Researcher: A proline begins one of the helices in this site, with leucines and alanines nearby and charged side chains around them. The protein is a winged helix-turn-helix transcriptional regulator from Alphaproteobacteria.

The target sequence is: MAAATRRMSGTATGTEATGTVPASPTPLPFRIINWIGIIDQLVGTQANRLLRPLDMPLPQFIMLNHFSHRLTEGKTVMSIARAMQQPQPGITKTVQKMLAKRWLREQANPEDGRSKVLFLTPAGLARHNEAVAIFARELAPAFGGWSPAELEQLFAQLDRLKIWLDDNR

The starting minibinder, 69 residues long, is: MYLSDNERKAARFLQRLIDAMRADPGAVPEIEKAALGQNLRHAVLVDGRDAVLAEFGLTPDELDRYMAH

Computed backbone of the complex, before any changes:
């Protein structure tokens, strides 16, 4: 079966094969996964541009977002690294920068004097909420014309895929 | 104790929301009302009610109203 010669490498100019049999389209699941990767790159570019005035690199926004789920919960670097599936040295570096900005604060762990427990500060929460407000304003048009039901369906389908990927690492 | 530059920026964001609520709460987007309420509740838990009242120049009634969002 002849395959489509349409390239997915990011070449902006469409070049179609000439003189070949018509190719079957790329299977839809593969096209969906490819689009997820491209959408991630596009959203990340927008997010970094929008966060620059806040002096908030994307890793720091992601960290603040992690803390915002449970505002009063203390977290160790180990627990953060496990939850975010990232190596501890990278998490420590991000945390140190956020401690310097006073977006996080730390306490000695009285049960384990070798570890520190990290908490979100009011300043960190305010900076996170400022970022979220910017995203809500500046990225809302991307979903313009979508109904609440359409958004819920998209989220449910992405969540289903995310769960399978989490379970099949 | 003096605030760092980063803390002043965070406080300015919250002060802008407070000023907007004072001027016309109906013009403030719901996401920003919710952000203000959450931030004030969290700040009260962390820093204490009196410190939050003083920092933002809020009356007790204003603080209670804004925290309800």
């Amino acid at each position: 079966m002849a395959a489509a010669t349409r390239r997915m490498s990011g070449t902006a100019t469409g070049t179609e094969a000439t003189g070949t049999v018509p190719a079957s389209p790329t299977p839809l699941p593969f096209r969906i996964i490819n689009w997820i990767g491209i959408i991630d790159q596009l959203v990340g570019t927008q997010a970094n541009r929008l966060l620059r005035p806040l002096d908030m690199p994307l890793p720091q926004f992601i960290m603040l977002n992690h803390f915002s789920h449970r505002l009063t919960e203390g977290k160790t670097v180990m627990s953060i690294a496990r939850a975010m599936q990232q190596p501890q040295p990278g998490i420590t570096k991000t945390v140190q920068k956020m401690l310097a900005k006073r977006w996080l604060r730390e306490q000695a762990n009285p049960e384990d004097g070798r570890s520190k427990v990290l908490f979100l500060t009011p300043a960190g929460l305010a900076r996170h909420n400022e970022a979220v407000a910017i995203f809500a304003r500046e990225l809302a048009p991307a979903f313009g014309g979508w109904s609440p039901a359409e958004l819920e369906q998209l989220f449910a389908q992405l969540d289903r895929l995310k769960i399978w990927l989490d379970d099949n690492r | 104790m003096y605030l760092s530059d980063n803390e002043r920026k965070a406080a300015r964001f919250l002060q802008r929301l407070i000023d907007a609520m004072r001027a016309d709460p109906g013009a403030v987007p719901e996401i920003e009302k919710a952000a203000l309420g959450q931030n004030l509740r969290h700040a009260v838990l962390v820093d204490g009610r009196d410190a939050v009242l003083a920092e933002f120049g809020l009356t007790p009634d204003e603080l209670d109203r804004y925290m309800a969002h």

Modeller: That proline is the target's P122, and the binder meets the site with its first two helices. All structures and binding effects here are computed, not measured. Substitutions are always in the binder, and each variant is compared with the reference, the best design so far.

Researcher: What happens with F13M and L14M, in helix 1?

Modeller: The variant is predicted to bind much more weakly. F13 lies across the target's A126, N129 and E130, whereas methionine reaches only E130. M14 still meets A126, but the binder's K9 loses the target's R127. A flexible chain may cover this surface less well than a ring, though neither substitution is isolated.

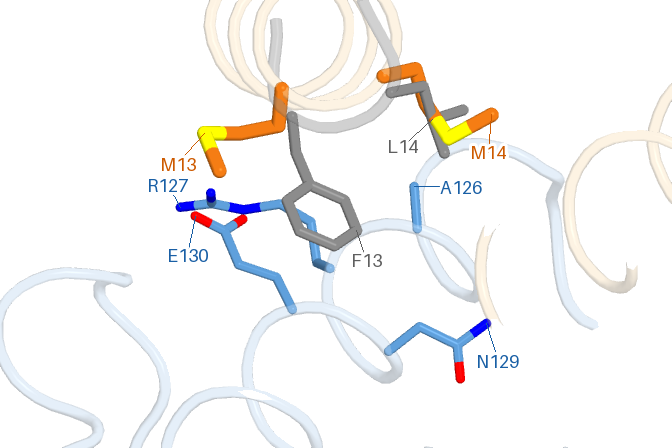
F13M and L14M near target A126, R127, N129 and E130, with old side chains gray, new ones orange and target residues blue. Only one of the repeated predictions is pictured each time, with dashes for its possible hydrogen bonds; the text follows the consensus of the predictions, so the two can differ.

Researcher: And Y2K with A35E?

Modeller: A large predicted loss, with no reliable placement of the binder. Y2, in the opening loop, only grazes the target's R102, while A35 in helix 2 rests against its N129. Glutamate may be too large for that spot.

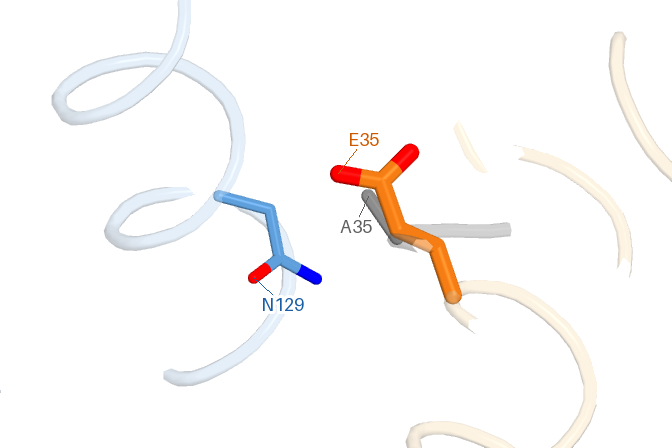
A35E beside target N129.

Researcher: How about R16Y and E32W?

Modeller: They are expected to reduce affinity sharply, and the binding position becomes uncertain. Tyrosine cannot replace the salt bridge from R16 in helix 1 to the target's E130. Tryptophan adds bulk where E32, in helix 2, merely brushes the target's A133.

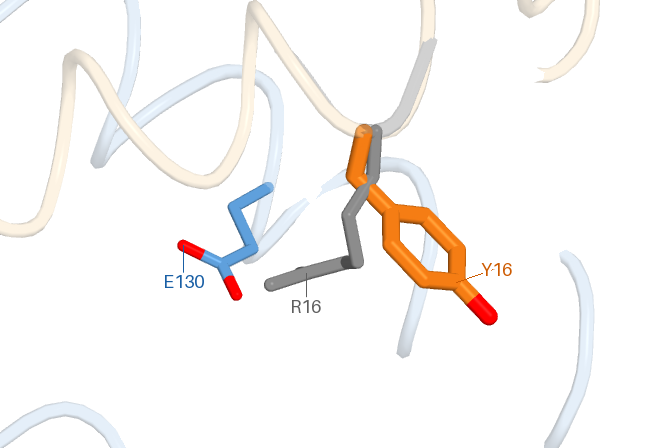
R16Y near target E130, with the variant laid onto the reference pose.

Researcher: What about A10K with R16I?

Modeller: This pair is computed to be highly unfavorable, with no trustworthy docking. A10 nestles between helix 1 and the target's A123 and R127, where lysine would probably bring crowding and repulsion. Isoleucine also removes the charge that pairs with E130.

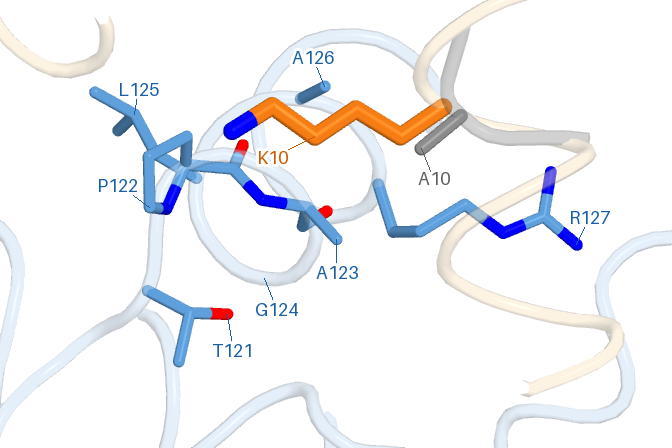
A10K against target T121 through R127, overlaid on the reference pose.

Researcher: Suppose N6E, E7Q, K9Y and Q38N come together?

Modeller: The set is predicted to be very damaging, and the complex is left unresolved. In the reference, N6, E7 and K9 of helix 1 meet the target's K101, R102 and R127 respectively, E7 through a salt bridge. Q38 in helix 2 touches the target's L71 and L125 and hydrogen-bonds to N129. Shorter asparagine might not reach, but the blame cannot be assigned.

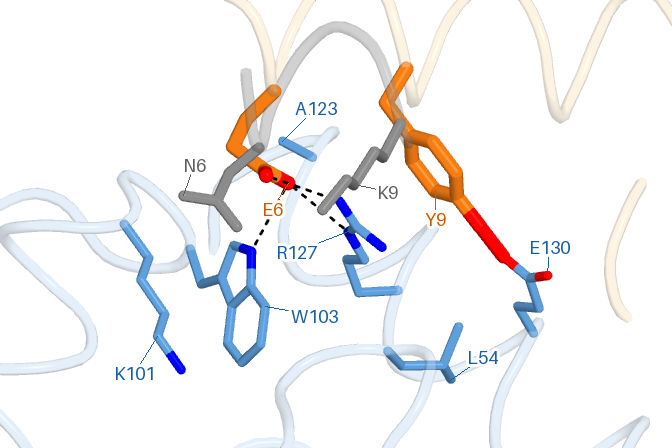
N6E and K9Y among target L54, K101, W103, A123, R127 and E130.

Researcher: What do S4D and F13R do?

Modeller: Binding is predicted to be far weaker, with the pose in doubt. S4, in the opening loop, has little contact with the target's R102. Arginine at 13 could in principle pair with the target's E130, but it gives up the flat ring covering A126 and N129.

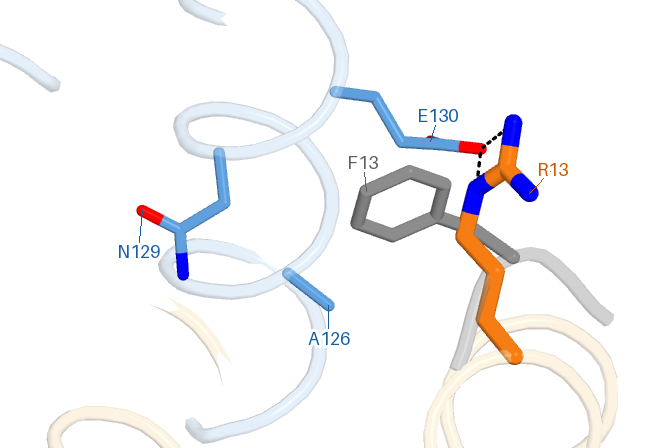
F13R beside target A126, N129 and E130.

Researcher: And E32M with D47V, in helix 2?

Modeller: The predicted loss is large, and no dependable arrangement emerges. These acids only skim the target's A133 and P122 respectively, so their contacts do not explain it.

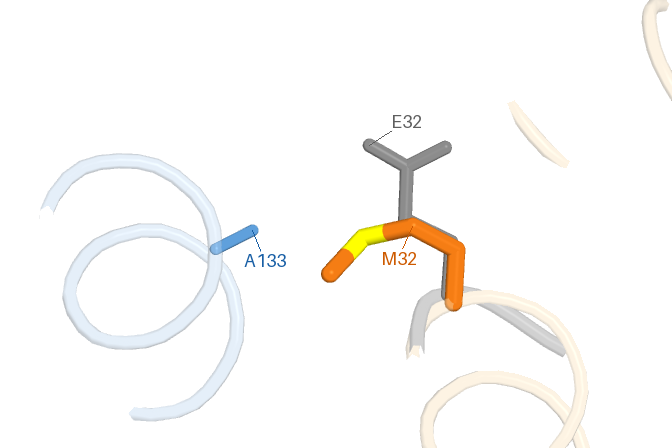
E32M near target A133, superimposed on the reference pose.

Researcher: How does L3N with E7I fare?

Modeller: It is predicted to bind more tightly and becomes the reference. Loop position 3 has no consistent target contact either way. I7 still leans on the target's R102, presumably along its hydrocarbon stretch, without the salt bridge. The binder's N39 loses its hydrogen bond to the target's A126 backbone, and H42 loses touch with T121. These contacts do not explain the gain, but they suggest that the R102 salt bridge is dispensable.

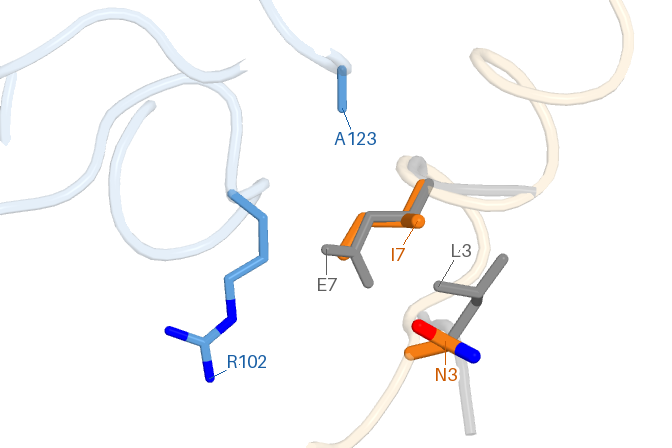
E7I and L3N, with target R102 and A123.

Researcher: What about N6V, A10G, F13A and L45G?

Modeller: Together they are computed to be strongly unfavorable, leaving the binder's position unclear. Valine changes the contact with the target's K101. The others strip away atoms facing its A123 and R127, its A126, N129 and E130, and its T72, respectively. Glycines may also loosen both helices.

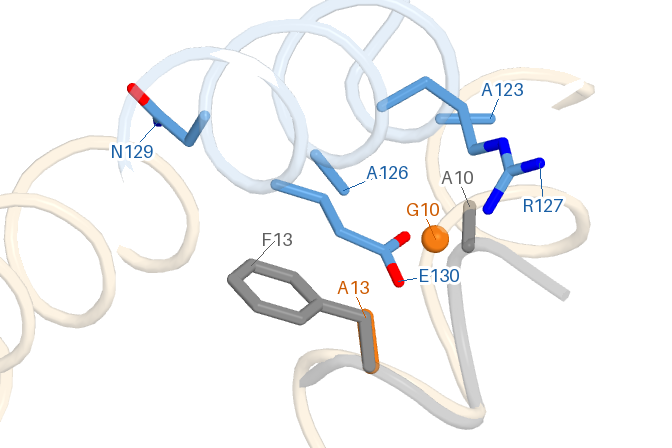
F13A and A10G near target A123, A126, R127, N129 and E130, laid onto the reference pose.

Researcher: And L14H with R16E?

Modeller: Affinity is expected to fall steeply, and the docking is unreliable. Histidine puts a polar ring where leucine meets the methyl group of the target's A126. Glutamate at 16 replaces the partner of the target's E130 with a like charge, which would plausibly repel it.

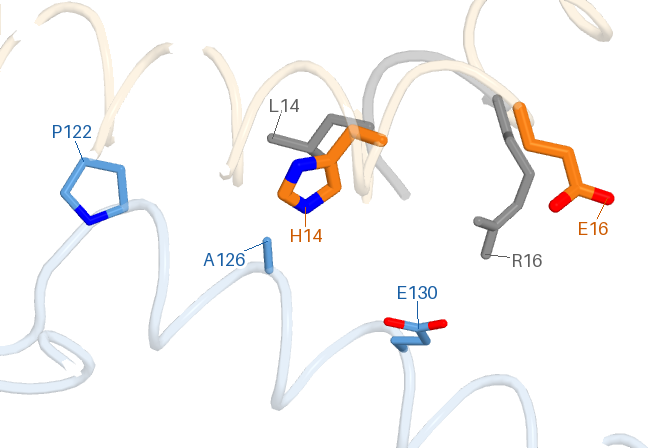
L14H and R16E with target P122, A126 and E130, overlaid on the reference pose.

Researcher: What comes of F13Y, L14I, Q38M and A43D?

Modeller: A large predicted loss, without a credible bound structure. The first two alter the side chains over the target's A126. Methionine cannot reproduce Q38's hydrogen bond to N129, and aspartate brings a charge to where A43, in helix 2, meets the nonpolar ring of P122. Any of these could contribute.

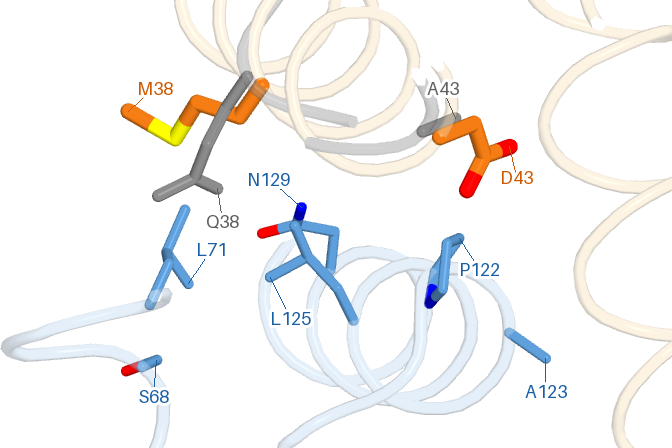
Q38M and A43D among target S68, L71, P122, A123, L125 and N129, superimposed on the reference pose.

Researcher: How about I7V, K9D, A10F and A43P?

Modeller: They are predicted to be severely damaging, and the placement is uncertain. Valine offers the target's R102 less surface, and aspartate shortens the side chain lying along R127. Phenylalanine probably overfills the space by A123, while proline may distort helix 2 where it meets P122.

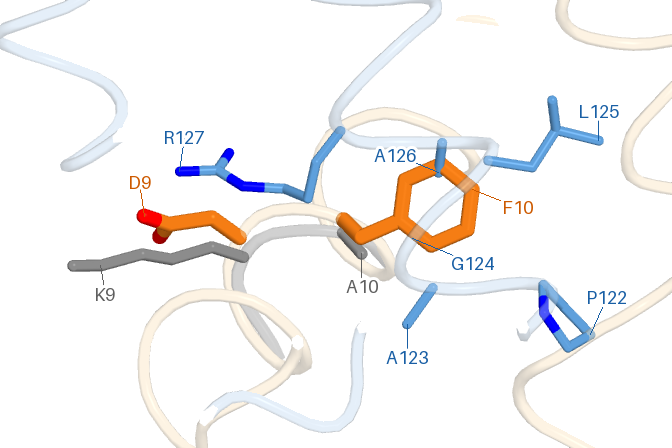
A10F and K9D against target P122 through R127, laid onto the reference pose.

Researcher: What happens with H42Y and L45I, in helix 2?

Modeller: They are expected to enhance affinity, and both enter the reference. H42 touches the target's L71, P122 and L125 and hydrogen-bonds to the L120 backbone. Tyrosine keeps all that, adds contact with L120 and T121, and hydrogen-bonds to the L71 backbone too. I45 loses leucine's contact with the target's T72. Tyrosine is the likelier source of the gain, since a larger ring with a polar tip suits a nonpolar pocket edged by backbone, but it is not tested alone.

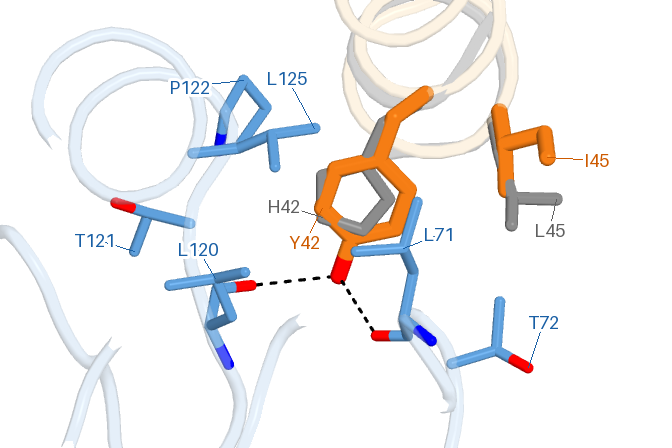
H42Y and L45I with target L71, T72, L120, T121, P122 and L125.

Researcher: And N6Q with D47Y?

Modeller: This variant is predicted to bind far more weakly. Q6 keeps the target's K101, reaches W103, and hydrogen-bonds to W103 and R127. Y47 settles against P122, which aspartate hardly reaches. However, the binder's A43 loses P122, and its K9 sits close to the like charge of R127. That repulsion may contribute; added hydrogen bonds do not guarantee a predicted gain.

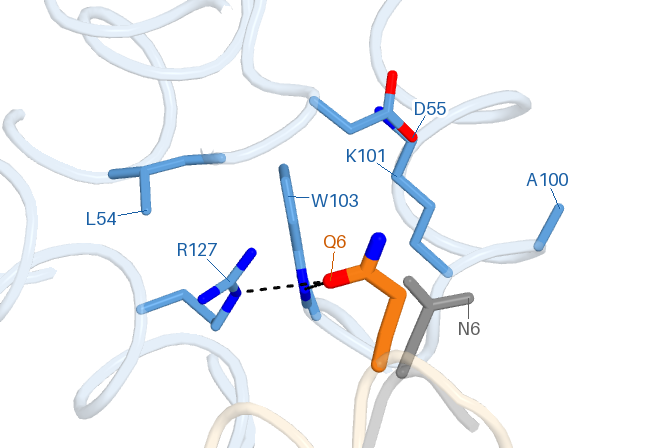
N6Q among target L54, D55, A100, K101, W103 and R127.

Researcher: What about I7E, N39S, I45L and D47Y?

Modeller: The combination is predicted to be advantageous and is carried forward. Restored E7 regains its salt bridge with the target's R102 and touches A123, while restored L45 just grazes T72. In helix 2, S39 keeps asparagine's hydrogen bond to the target's N129, but gives up a bond to the P122 backbone and contact with L125 and A126. The binder's A35 backbone now also bonds to N129, perhaps because serine leaves more room. Y47 again meets P122 as A43 loses it, and F13 loses A126. No substitution can take sole credit, and D47Y appears in both a predicted loss and a predicted gain.

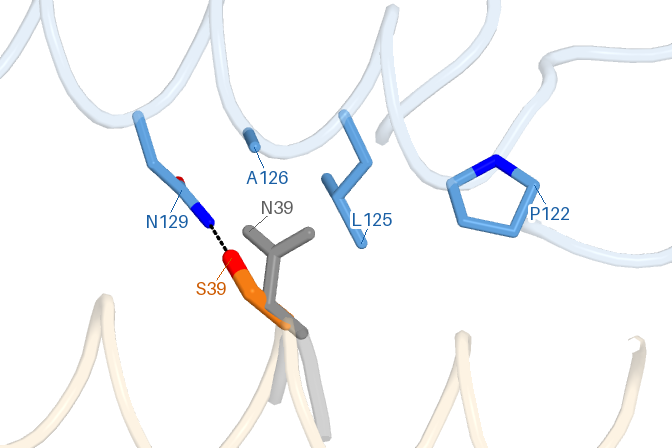
N39S beside target P122, L125, A126 and N129.

Researcher: How do Y2K and I31D fare?

Modeller: They are computed to be very unfavorable. In this reference, Y2 rests on the target's A123, and I31 in helix 2 on its A136. Lysine makes no lasting contact, and aspartate scarcely reaches A136. The binder's E7 also loses its close fit against R102 and A123, although E32 gains A133. Charged side chains seem poor partners for these alanines.

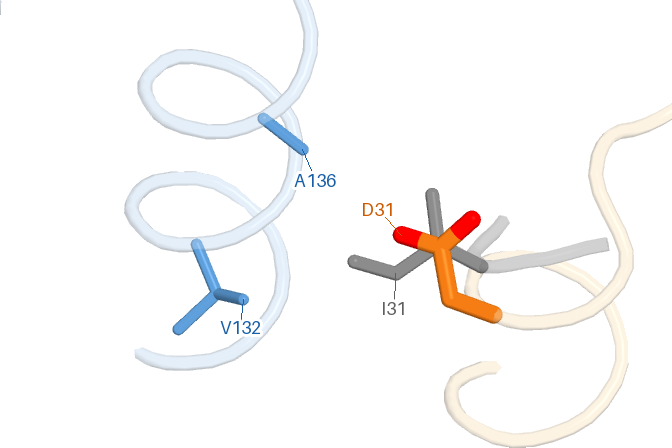
I31D near target V132 and A136.

Researcher: And S4N with L14V?

Modeller: They are predicted to be tolerated, with essentially no change, so the reference stays. N4 brushes the target's A100 as well as R102, and V14 only skims A126. The fuller contact made by leucine appears unnecessary here.

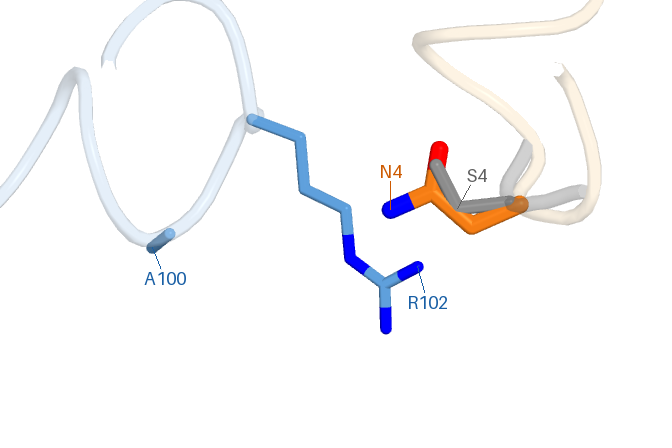
S4N with target A100 and R102.

Researcher: Which design is best overall?

Modeller: The one that differs from the start by L3N, N39S, H42Y and D47Y. It is predicted to bind much more tightly than the starting design, with a confidently modelled interface.

Its sequence is: MYNSDNERKAARFLQRLIDAMRADPGAVPEIEKAALGQSLRYAVLVYGRDAVLAEFGLTPDELDRYMAH

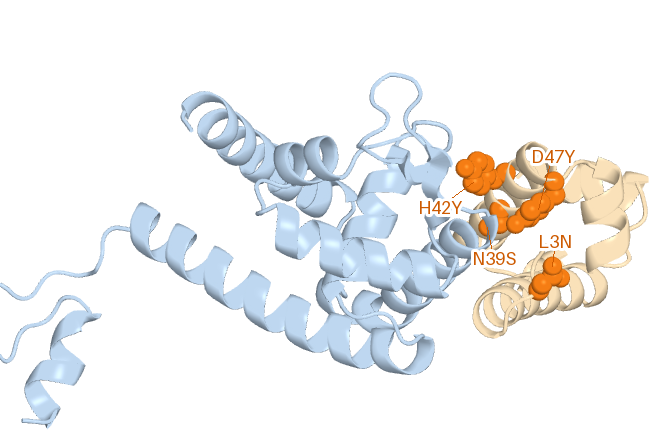
The final complex, with the target pale blue, the binder pale orange and side chains that differ from the start as orange spheres.

Researcher: What does this target want from a binder?

Modeller: Since substitutions always come in groups, individual preferences are inferences. On helix 2, the predictions favor tyrosine at 42, filling the pocket formed by the target's L71, L120, T121, P122 and L125 and bonding to its backbone. The binder's V46 and Y47 cover P122, and I31 meets A136. The target's N129 takes hydrogen bonds from Q38, S39 and the backbone of small A35.

On helix 1, they favor alanine at 10 against the target's A123, phenylalanine at 13 across N129 and E130, and arginine at 16 to pair with E130. N6 and K9 lie along the target's K101 and R127. Position 7 accepts glutamate or isoleucine against R102, and position 14 leucine or valine near A126.

The predictions argue against bulk at binder positions 10 and 35, new charges at 2, 31 and 43, replacing F13 or R16, and introducing glycine or proline into the contacting helices.